# Shaping a helical minibinder for an SRPBCC family protein

The target is an SRPBCC family protein from Paenibacillus: MNISISIDIAAPKEMVFESYIRDSYVMEWSEFVVEYKFKEEEDRECIKRGVTYTRAEEYLGRFVDIQSEIMEYEPNRRVTVKGACEDWEVWTNFQLEQHEPGVMRVTLTHTREVVALWDRISSLVTRWVLRKQLKQELTRLKAFVERRYQNSLKPPEVPEPVEQAESGED

The starting binder has 74 residues: MTREELDRLEREVKRGYVRLLWELLAFPDADRADAIARGESTDDADAEGARIKKVLDDQYDAAMAEIERLKAAV

Computed backbone of the complex, before any changes:
């Protein structure tokens, strides 16, 4: 089963790519990702081909641990992750290209290998439902990255006097 | 296929179904919680959840029927 979704993000390529690859950012925008556990903690800051980690996701109060490996890695352009749990294996390709000046196009390709009987029966309808789910997650990434970018363009805010705290009023 | 292989396939289908329920129903559940927090109707979220569940139930029933057919042929 193969699902491909595209979305346009108005932000620099480095900021888009970083927001997808760094676990601290993913846990802010993703509805479902709750934790990354790296075998070697140094790998958290040095993502490259061959890095492995466990990604914990939560669905309706239940946790799923996904054993993950970076299969392809090209900074600011693409990354492919193989994720596996007891029941299935998923390959996720994230590809970033310039669509227009100031606008990056993200293409996320999700390839799931499941038992052949399940694939034969589930493919079209399950594909449609999962496509919608992945589009919603990319929309969260878009909102997160575009907000970060707009905030980075603002001058530092000058603090106003804290009248309530300083006066000791109720 | 052997009975042992079909039994393994059946277990894998059951786990896959439960996992997809969790993954796919989490989205309308989040929408439902948001609607409650805003004092709005949950009807749209509930309808989406019901549609998704029906799709998964129909696929599961078809998979289990196929496995039963294969077991009868062993």
């Amino acid at each position: 089963m193969n699902i491909s979704i595209s979305i346009d993000i108005a932000a620099p390529k480095e900021m888009v790519f970083e927001s997808y690859i760094r676990d601290s950012y993913v846990m802010e925008w993703s509805e479902f990702v709750v934790e990354y556990k790296f075998k070697e903690e140094e790998d958290r800051e040095c993502i490259k081909r061959g890095v492995t980690y466990t990604r914990a996701e939560e669905y309706l109060g239940r946790f799923v641990d996904i054993q993950s490996e970076i299969m392809e890695y090209e900074p600011n352009r693409r990354v492919t992750v193989k994720g596996a749990c007891e029941d299935w294996e998923v390959w996720t390709n994230f590809q970033l290209e310039q669509h227009e000046p100031g606008v990056m196009r993200v293409t996320l390709t999700h390839t799931r290998e499941v038992v052949a009987l399940w694939d034969r029966i589930s493919s079209l309808v399950t594909r449609w439902v999962l496509r919608k789910q992945l589009k919603q997650e990319l929309t969260r990434l878009k909102a997160f990255v575009e907000r970060r970018y707009q905030n980075s363009l603002k001058p530092p805010e000058v603090p106003e006097p804290v009248e309530q705290a300083e006066s000791g009023e109720d | 296929m052997t009975r042992e292989e079909l039994d393994r396939l059946e277990r894998e289908v059951k786990r896959g179904y439960v996992r997809l329920l969790w993954e796919l129903l989490a989205f309308p559940d989040a929408d439902r919680a948001d609607a409650i927090a805003r004092g709005e109707s949950t009807d749209d979220a509930d309808a989406e959840g019901a549609r998704i569940k029906k799709v998964l139930d129909d696929q599961y029933d078809a998979a289990m029927a196929e496995i039963e057919r294969l077991k009868a042929a062993v």

The site centres on the target's helical stretch from L117 to Q136, flanked by strand residue Y59 and loop residues E31, F32 and L60. No experiment backs what follows: every structure and binding outcome is a prediction.

Each candidate mutates the best design so far, called the parent, and is discarded unless it improves on it. The starting binder has no reliable docking position.

## The first helix and its neighbours across the interface

A26H replaces a first-helix alanine, which has no assignable contacts yet. Is this a downgrade? No, it is a large predicted upgrade, and it becomes the parent. The binder now docks, although H26 only grazes the target's L60, too little to explain the gain.

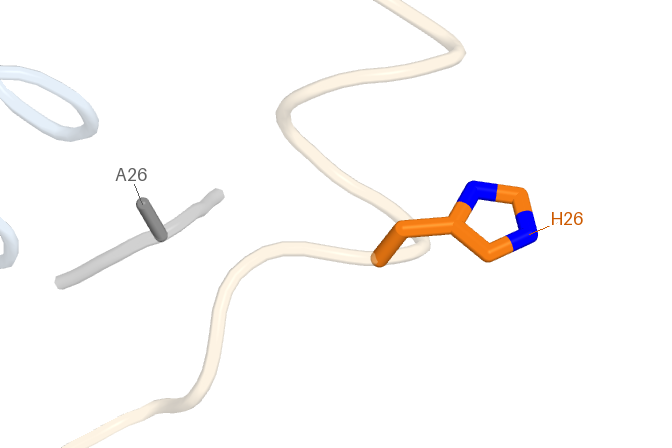
A26H on superimposed binders, with the old side chain gray and the new one orange; target residues, blue in the close-ups, are too distant to be drawn here. These views use one predicted model apiece and draw its polar contacts as dashes; the discussion ignores those that don't recur across predictions.

F27V shrinks a first-helix ring that rests against the target's F32, Y59, K132, Q133 and Q136. Should it go into affinity maturation? No, predicted binding falls sharply, and reliable docking is lost. Valine probably cannot span the hollow that phenylalanine fills.

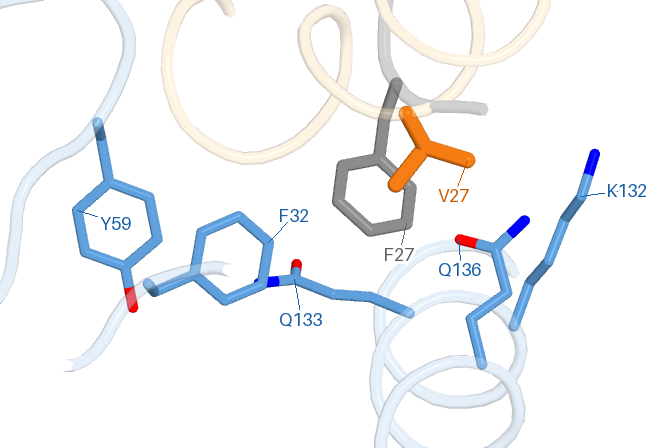
F27V with target residues F32, Y59, K132, Q133 and Q136.

Q59N+Y60F alters the second helix. Binder Q59 lies against the target's I121 and hydrogen-bonds to its backbone and to S122, while binder Y60 leans on target W118. Does the pair mature affinity? No, modelled affinity erodes. The I121 and W118 contacts survive and binder E23 gains one with target L60, but the S122 bond disappears. Asparagine may be too short, though the missing tyrosine hydroxyl could also matter.

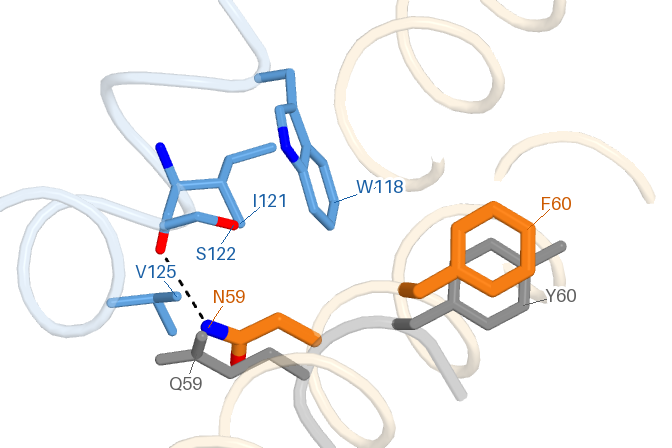
Q59N+Y60F with target residues W118, I121, S122 and V125.

L21Y+F27V+R51A changes the ring beside target F32 and Y59, plus one residue in each helix with no lasting target contact. Should we call it a downgrade? Yes, a large one in the prediction, with no settled placement. F27V did this alone, so we learn little about its companions.

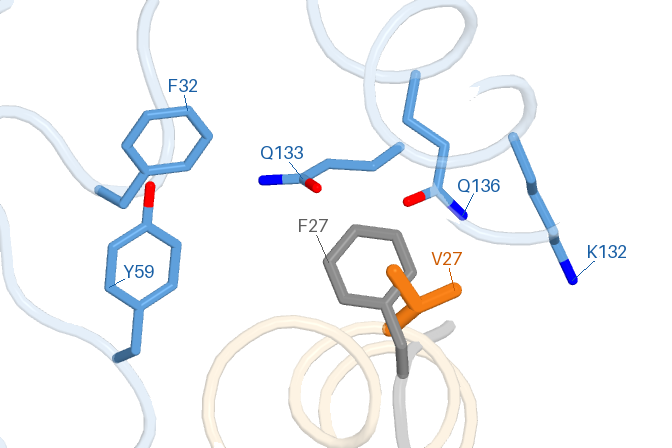
F27V, from L21Y+F27V+R51A, with target residues F32, Y59, K132, Q133 and Q136.

R19E+F27Y+A30E stays within the first helix. Binder R19 has no regular partner, F27 fills its hollow, and A30 sits against target K135 and Q136. Does this set belong in a maturation round? No, it is expected to undermine binding badly, and docking becomes uncertain. The hydroxyl might crowd the hollow, or the added negative charge might be unwelcome; we cannot separate the two.

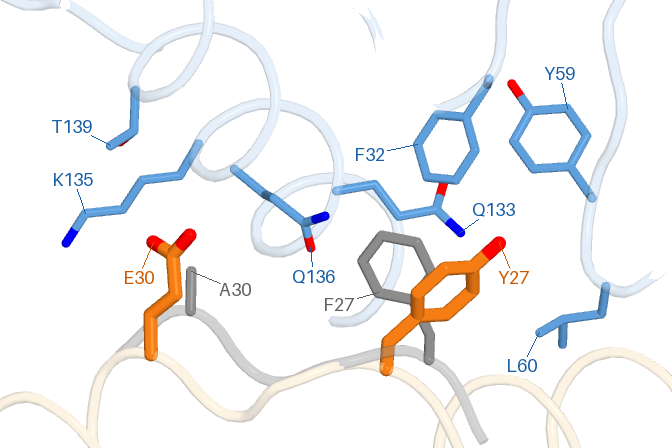
F27Y and A30E with target residues including F32, Y59, K135 and Q136.

## The second helix and the region around target W118 to K132

A30E+L56V pairs the alanine beside target K135 and Q136 with a second-helix leucine touching target W118 and V125. Would this count as affinity-maturing? No, computed affinity drops steeply and no dependable complex forms. A shorter valine could leave a hydrophobic gap, but A30E has now appeared in both this loss and the previous one.

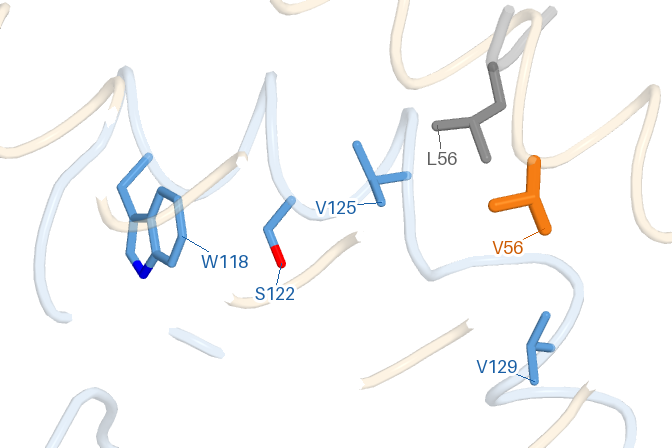
L56V with target residues W118, S122, V125 and V129.

G49M+V55N changes two second-helix residues: a glycine that skims target W128 and a valine resting on target V125. Is it a step down? Yes, a long predicted step, leaving the binder without a clear position. Methionine may be too bulky, or asparagine too polar for a greasy neighbour.

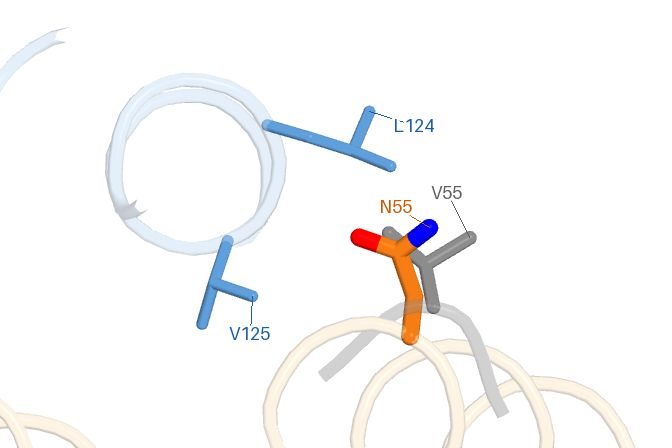
V55N with target residues L124 and V125.

H26Q+V55F+Q59H replaces the histidine near target L60, the valine on target V125 and the glutamine bonded to target I121 and S122. Should these advance? No, modelled binding suffers greatly and the docking dissolves. Both replacements of binder V55 accompany losses, suggesting a need for a small nonpolar group, but neither is tested alone.

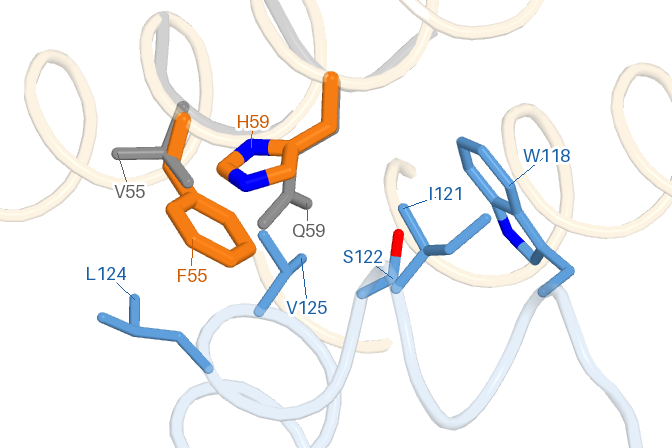
V55F and Q59H, overlaid on the parent's pose, with target residues W118, I121, S122, L124 and V125.

D29E lengthens a first-helix aspartate that lies against target K132 and forms a salt bridge with it. Does it mature affinity? No, predicted affinity collapses, along with any trustworthy placement. The charge is unchanged, so reach or local backbone preference is the likelier cause.

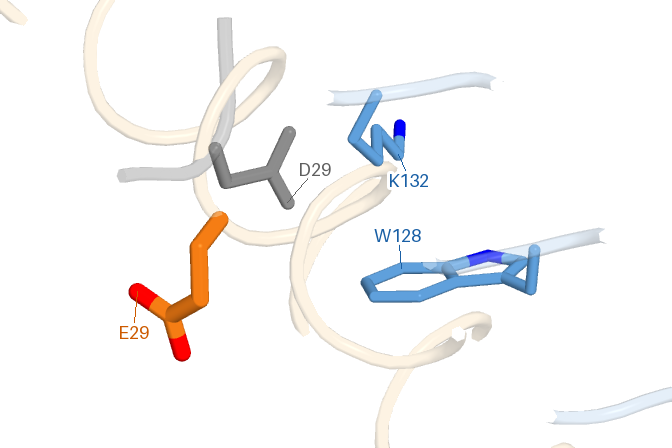
D29E, overlaid on the parent's pose, with target residues W128 and K132.

## The face toward target Y59, L60 and Q136

W22M+E23R changes adjacent first-helix residues, which lean on the target's L60 and Y59 respectively. Is this a downgrade? No, it is a predicted upgrade and the new parent. M22 just brushes target L60, while R23 lies on target V129. Binder L20 moves from target W118 to V125 and V129, binder L24 also reaches V129, and binder Q59 loses its bond to target S122. The helix seems to settle differently against nonpolar surface, though neither mutation can take sole credit.

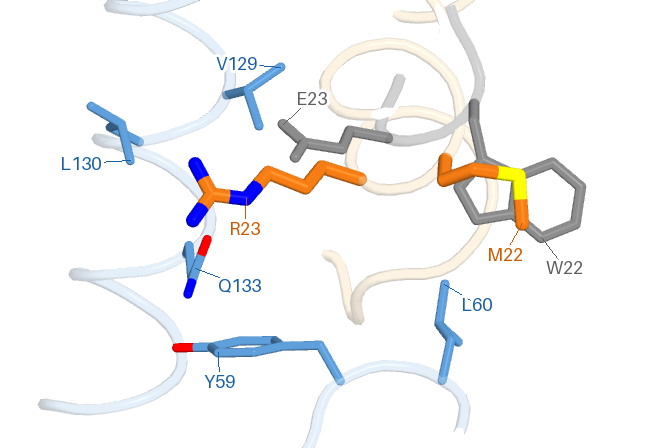
W22M+E23R with target residues Y59, L60, V129, L130 and Q133.

M22K puts a charge on the side chain that brushes target L60. Should it join the maturation round? No, it is predicted to damage binding severely, and no stable placement emerges. Tryptophan and methionine both allow docking, so lysine may be poorly suited to the nearby leucine, or repelled by target R62.

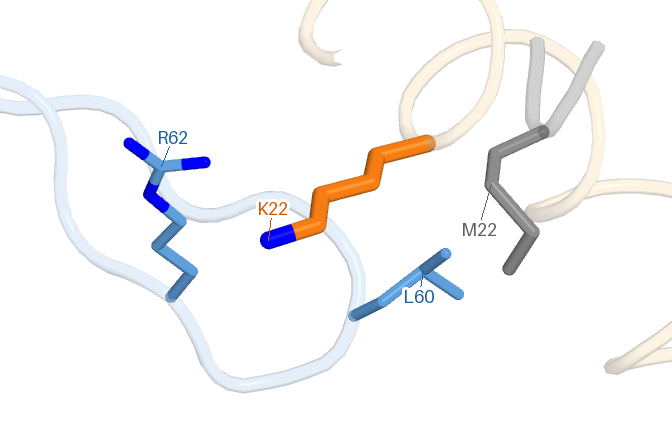
M22K with target residues L60 and R62.

M22K+R23E+A30Q combines that mutation with changes to the arginine on target V129 and the alanine beside target K135 and Q136, whose backbone now hydrogen-bonds to Q136. Would this mature affinity? No, expected affinity plunges and the docking is again unresolved. M22K alone is enough to account for that.

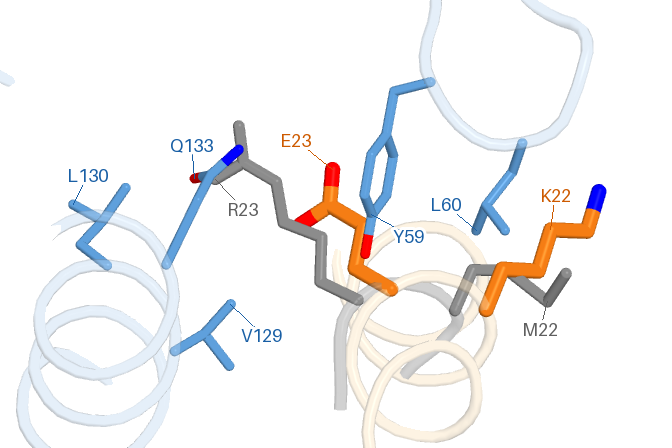
M22K and R23E with target residues Y59, L60, V129, L130 and Q133.

A30Q+Y60F changes the same alanine and the tyrosine on target W118. Should it be considered a downgrade? Yes, the prediction is worse, though the binder still docks. Q30 trades its old contacts for target T139, and F60 stays on W118. Binder F27 gains target Q136, while binder L24 loses target W128. Y60F features in both of these milder losses, but its unchanged contact does not explain them.

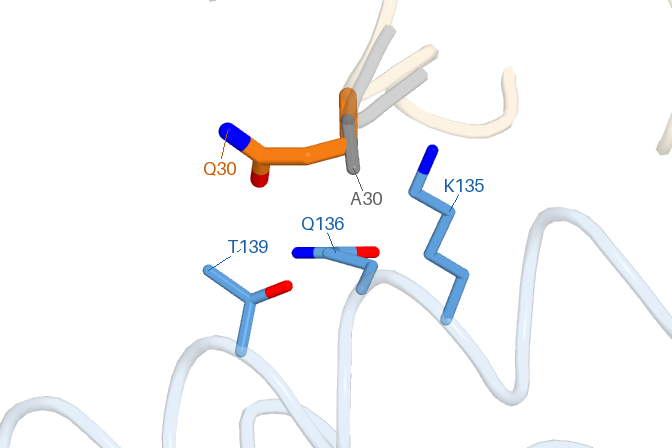
A30Q with target residues K135, Q136 and T139.

R23E+L24Y+F27V alters three first-helix contacts: R23 on target V129, L24 on target W128 and V129, and F27 on target F32, Y59 and Q133. Is this set worth advancing? No, computed binding is far weaker, with no convincing complex. Removing the ring is again a likely cause, and the bulkier tyrosine may add crowding.

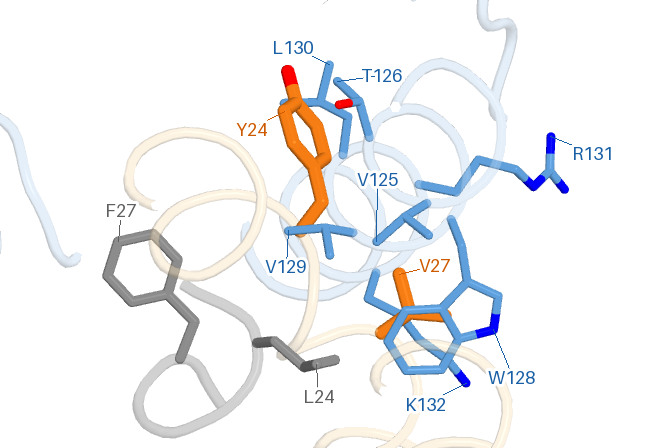
L24Y and F27V, overlaid on the parent's pose, with target residues including V125, W128, V129 and K132.

R23E+P28N+A30Q changes the arginine on target V129, a first-helix proline touching target E31 and Q136, and the alanine by target K135 and Q136. Is this affinity-maturing? Yes, modelled affinity improves, and this becomes the parent. E23 hydrogen-bonds to target Y59 and lies against Y59, L60 and V129. Q30 rests on target Q136 and bonds to target E31, as H26 now does, while N28 hardly meets target W128.

Binder L20 returns from target V129 to W118, F27 gains V129, and L24 loses W128 and V129. Removing proline may free the backbone to form these polar bonds, which would explain why A30Q fares differently here, but P28N is never isolated.

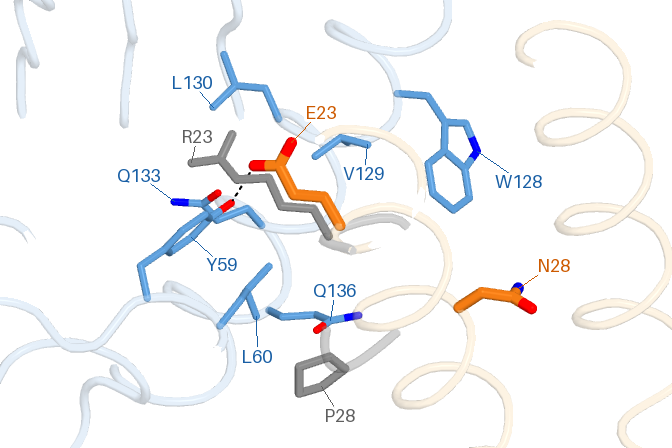
R23E and P28N with target residues including Y59, L60, W128, V129 and Q136.

## The glutamates on either helix

E48R reverses a second-helix charge. The glutamate lies against target W128, hydrogen-bonds to it and forms a salt bridge with target K132. Is the reversal a downgrade? Yes, a large predicted one. R48 holds no lasting contact, probably because the lysine repels it. Farther away, binder E23 and H26 lose their bonds to target Y59 and E31, and binder F27 leaves target F32.

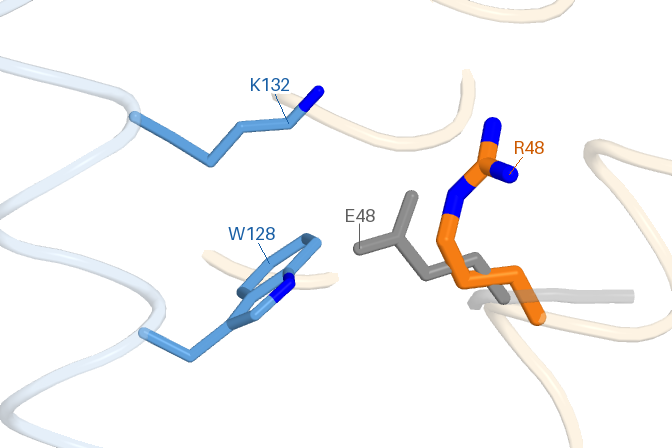
E48R with target residues W128 and K132.

E23Y replaces the first-helix glutamate that bonds to target Y59 and touches Y59, L60 and V129. Should it go into maturation? No, it is expected to weaken binding. Y23 keeps those neighbours and binder M22 gains contact with target L60, but the Y59 bond goes. So do the bonds from binder F27 and D31 to target Q136, and from Q30 to target E31. Since arginine served in an earlier parent, the likely issue is disturbing this particular network rather than a strict need for negative charge.

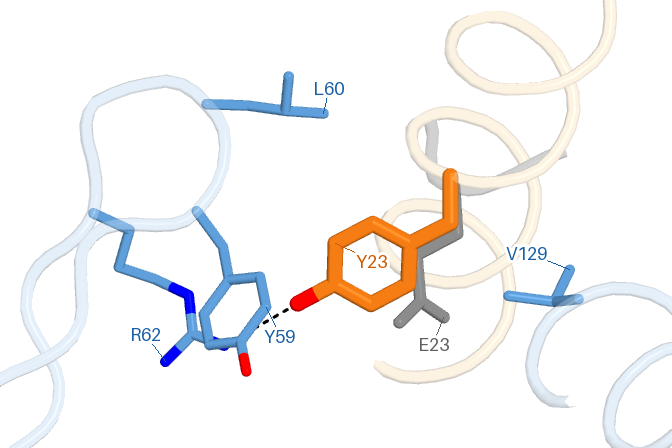
E23Y with target residues Y59, L60, R62 and V129.

## The complete interface

The best design carries W22M+A26H+P28N+A30Q, with position 23 back at glutamate. It docks confidently and is predicted to bind far better than the start.

Its sequence is: MTREELDRLEREVKRGYVRLLMELLHFNDQDRADAIARGESTDDADAEGARIKKVLDDQYDAAMAEIERLKAAV

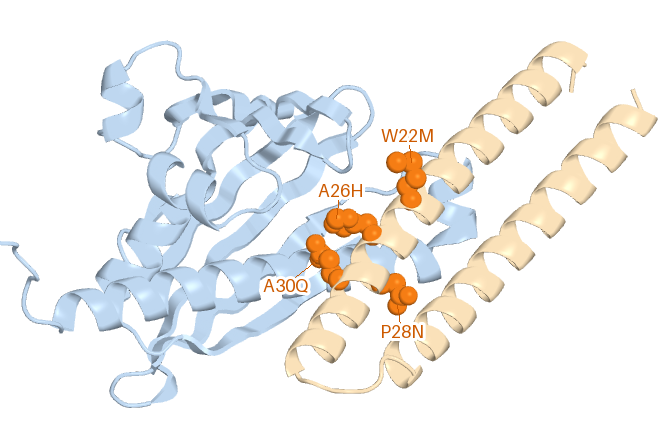
The whole final complex, with the target pale blue, the binder pale orange and side chains that differ from the start as orange spheres.

The predictions favor a nonpolar surface over the target's W118, V125 and W128, supplied by binder V13, Y17, L20, I52, V55, L56 and Y60. They also favor phenylalanine at binder position 27, amid target F32, V129, K132 and Q133.

Around these, they favor well-placed polar groups. Binder E48 and D31 offer negative charge to target K132, E23 bonds to target Y59, H26 and Q30 bond to target E31, and Q59 reaches the backbone of target I121.

The clearest things to avoid in the binder, each predicted to be costly on its own, are valine at 27, lysine at 22, glutamate at 29, arginine at 48 and, less severely, tyrosine at 23. Changes at 55, 56, 59 and 60, and glutamate at 30, also look unfavorable, but only ever appear alongside other mutations.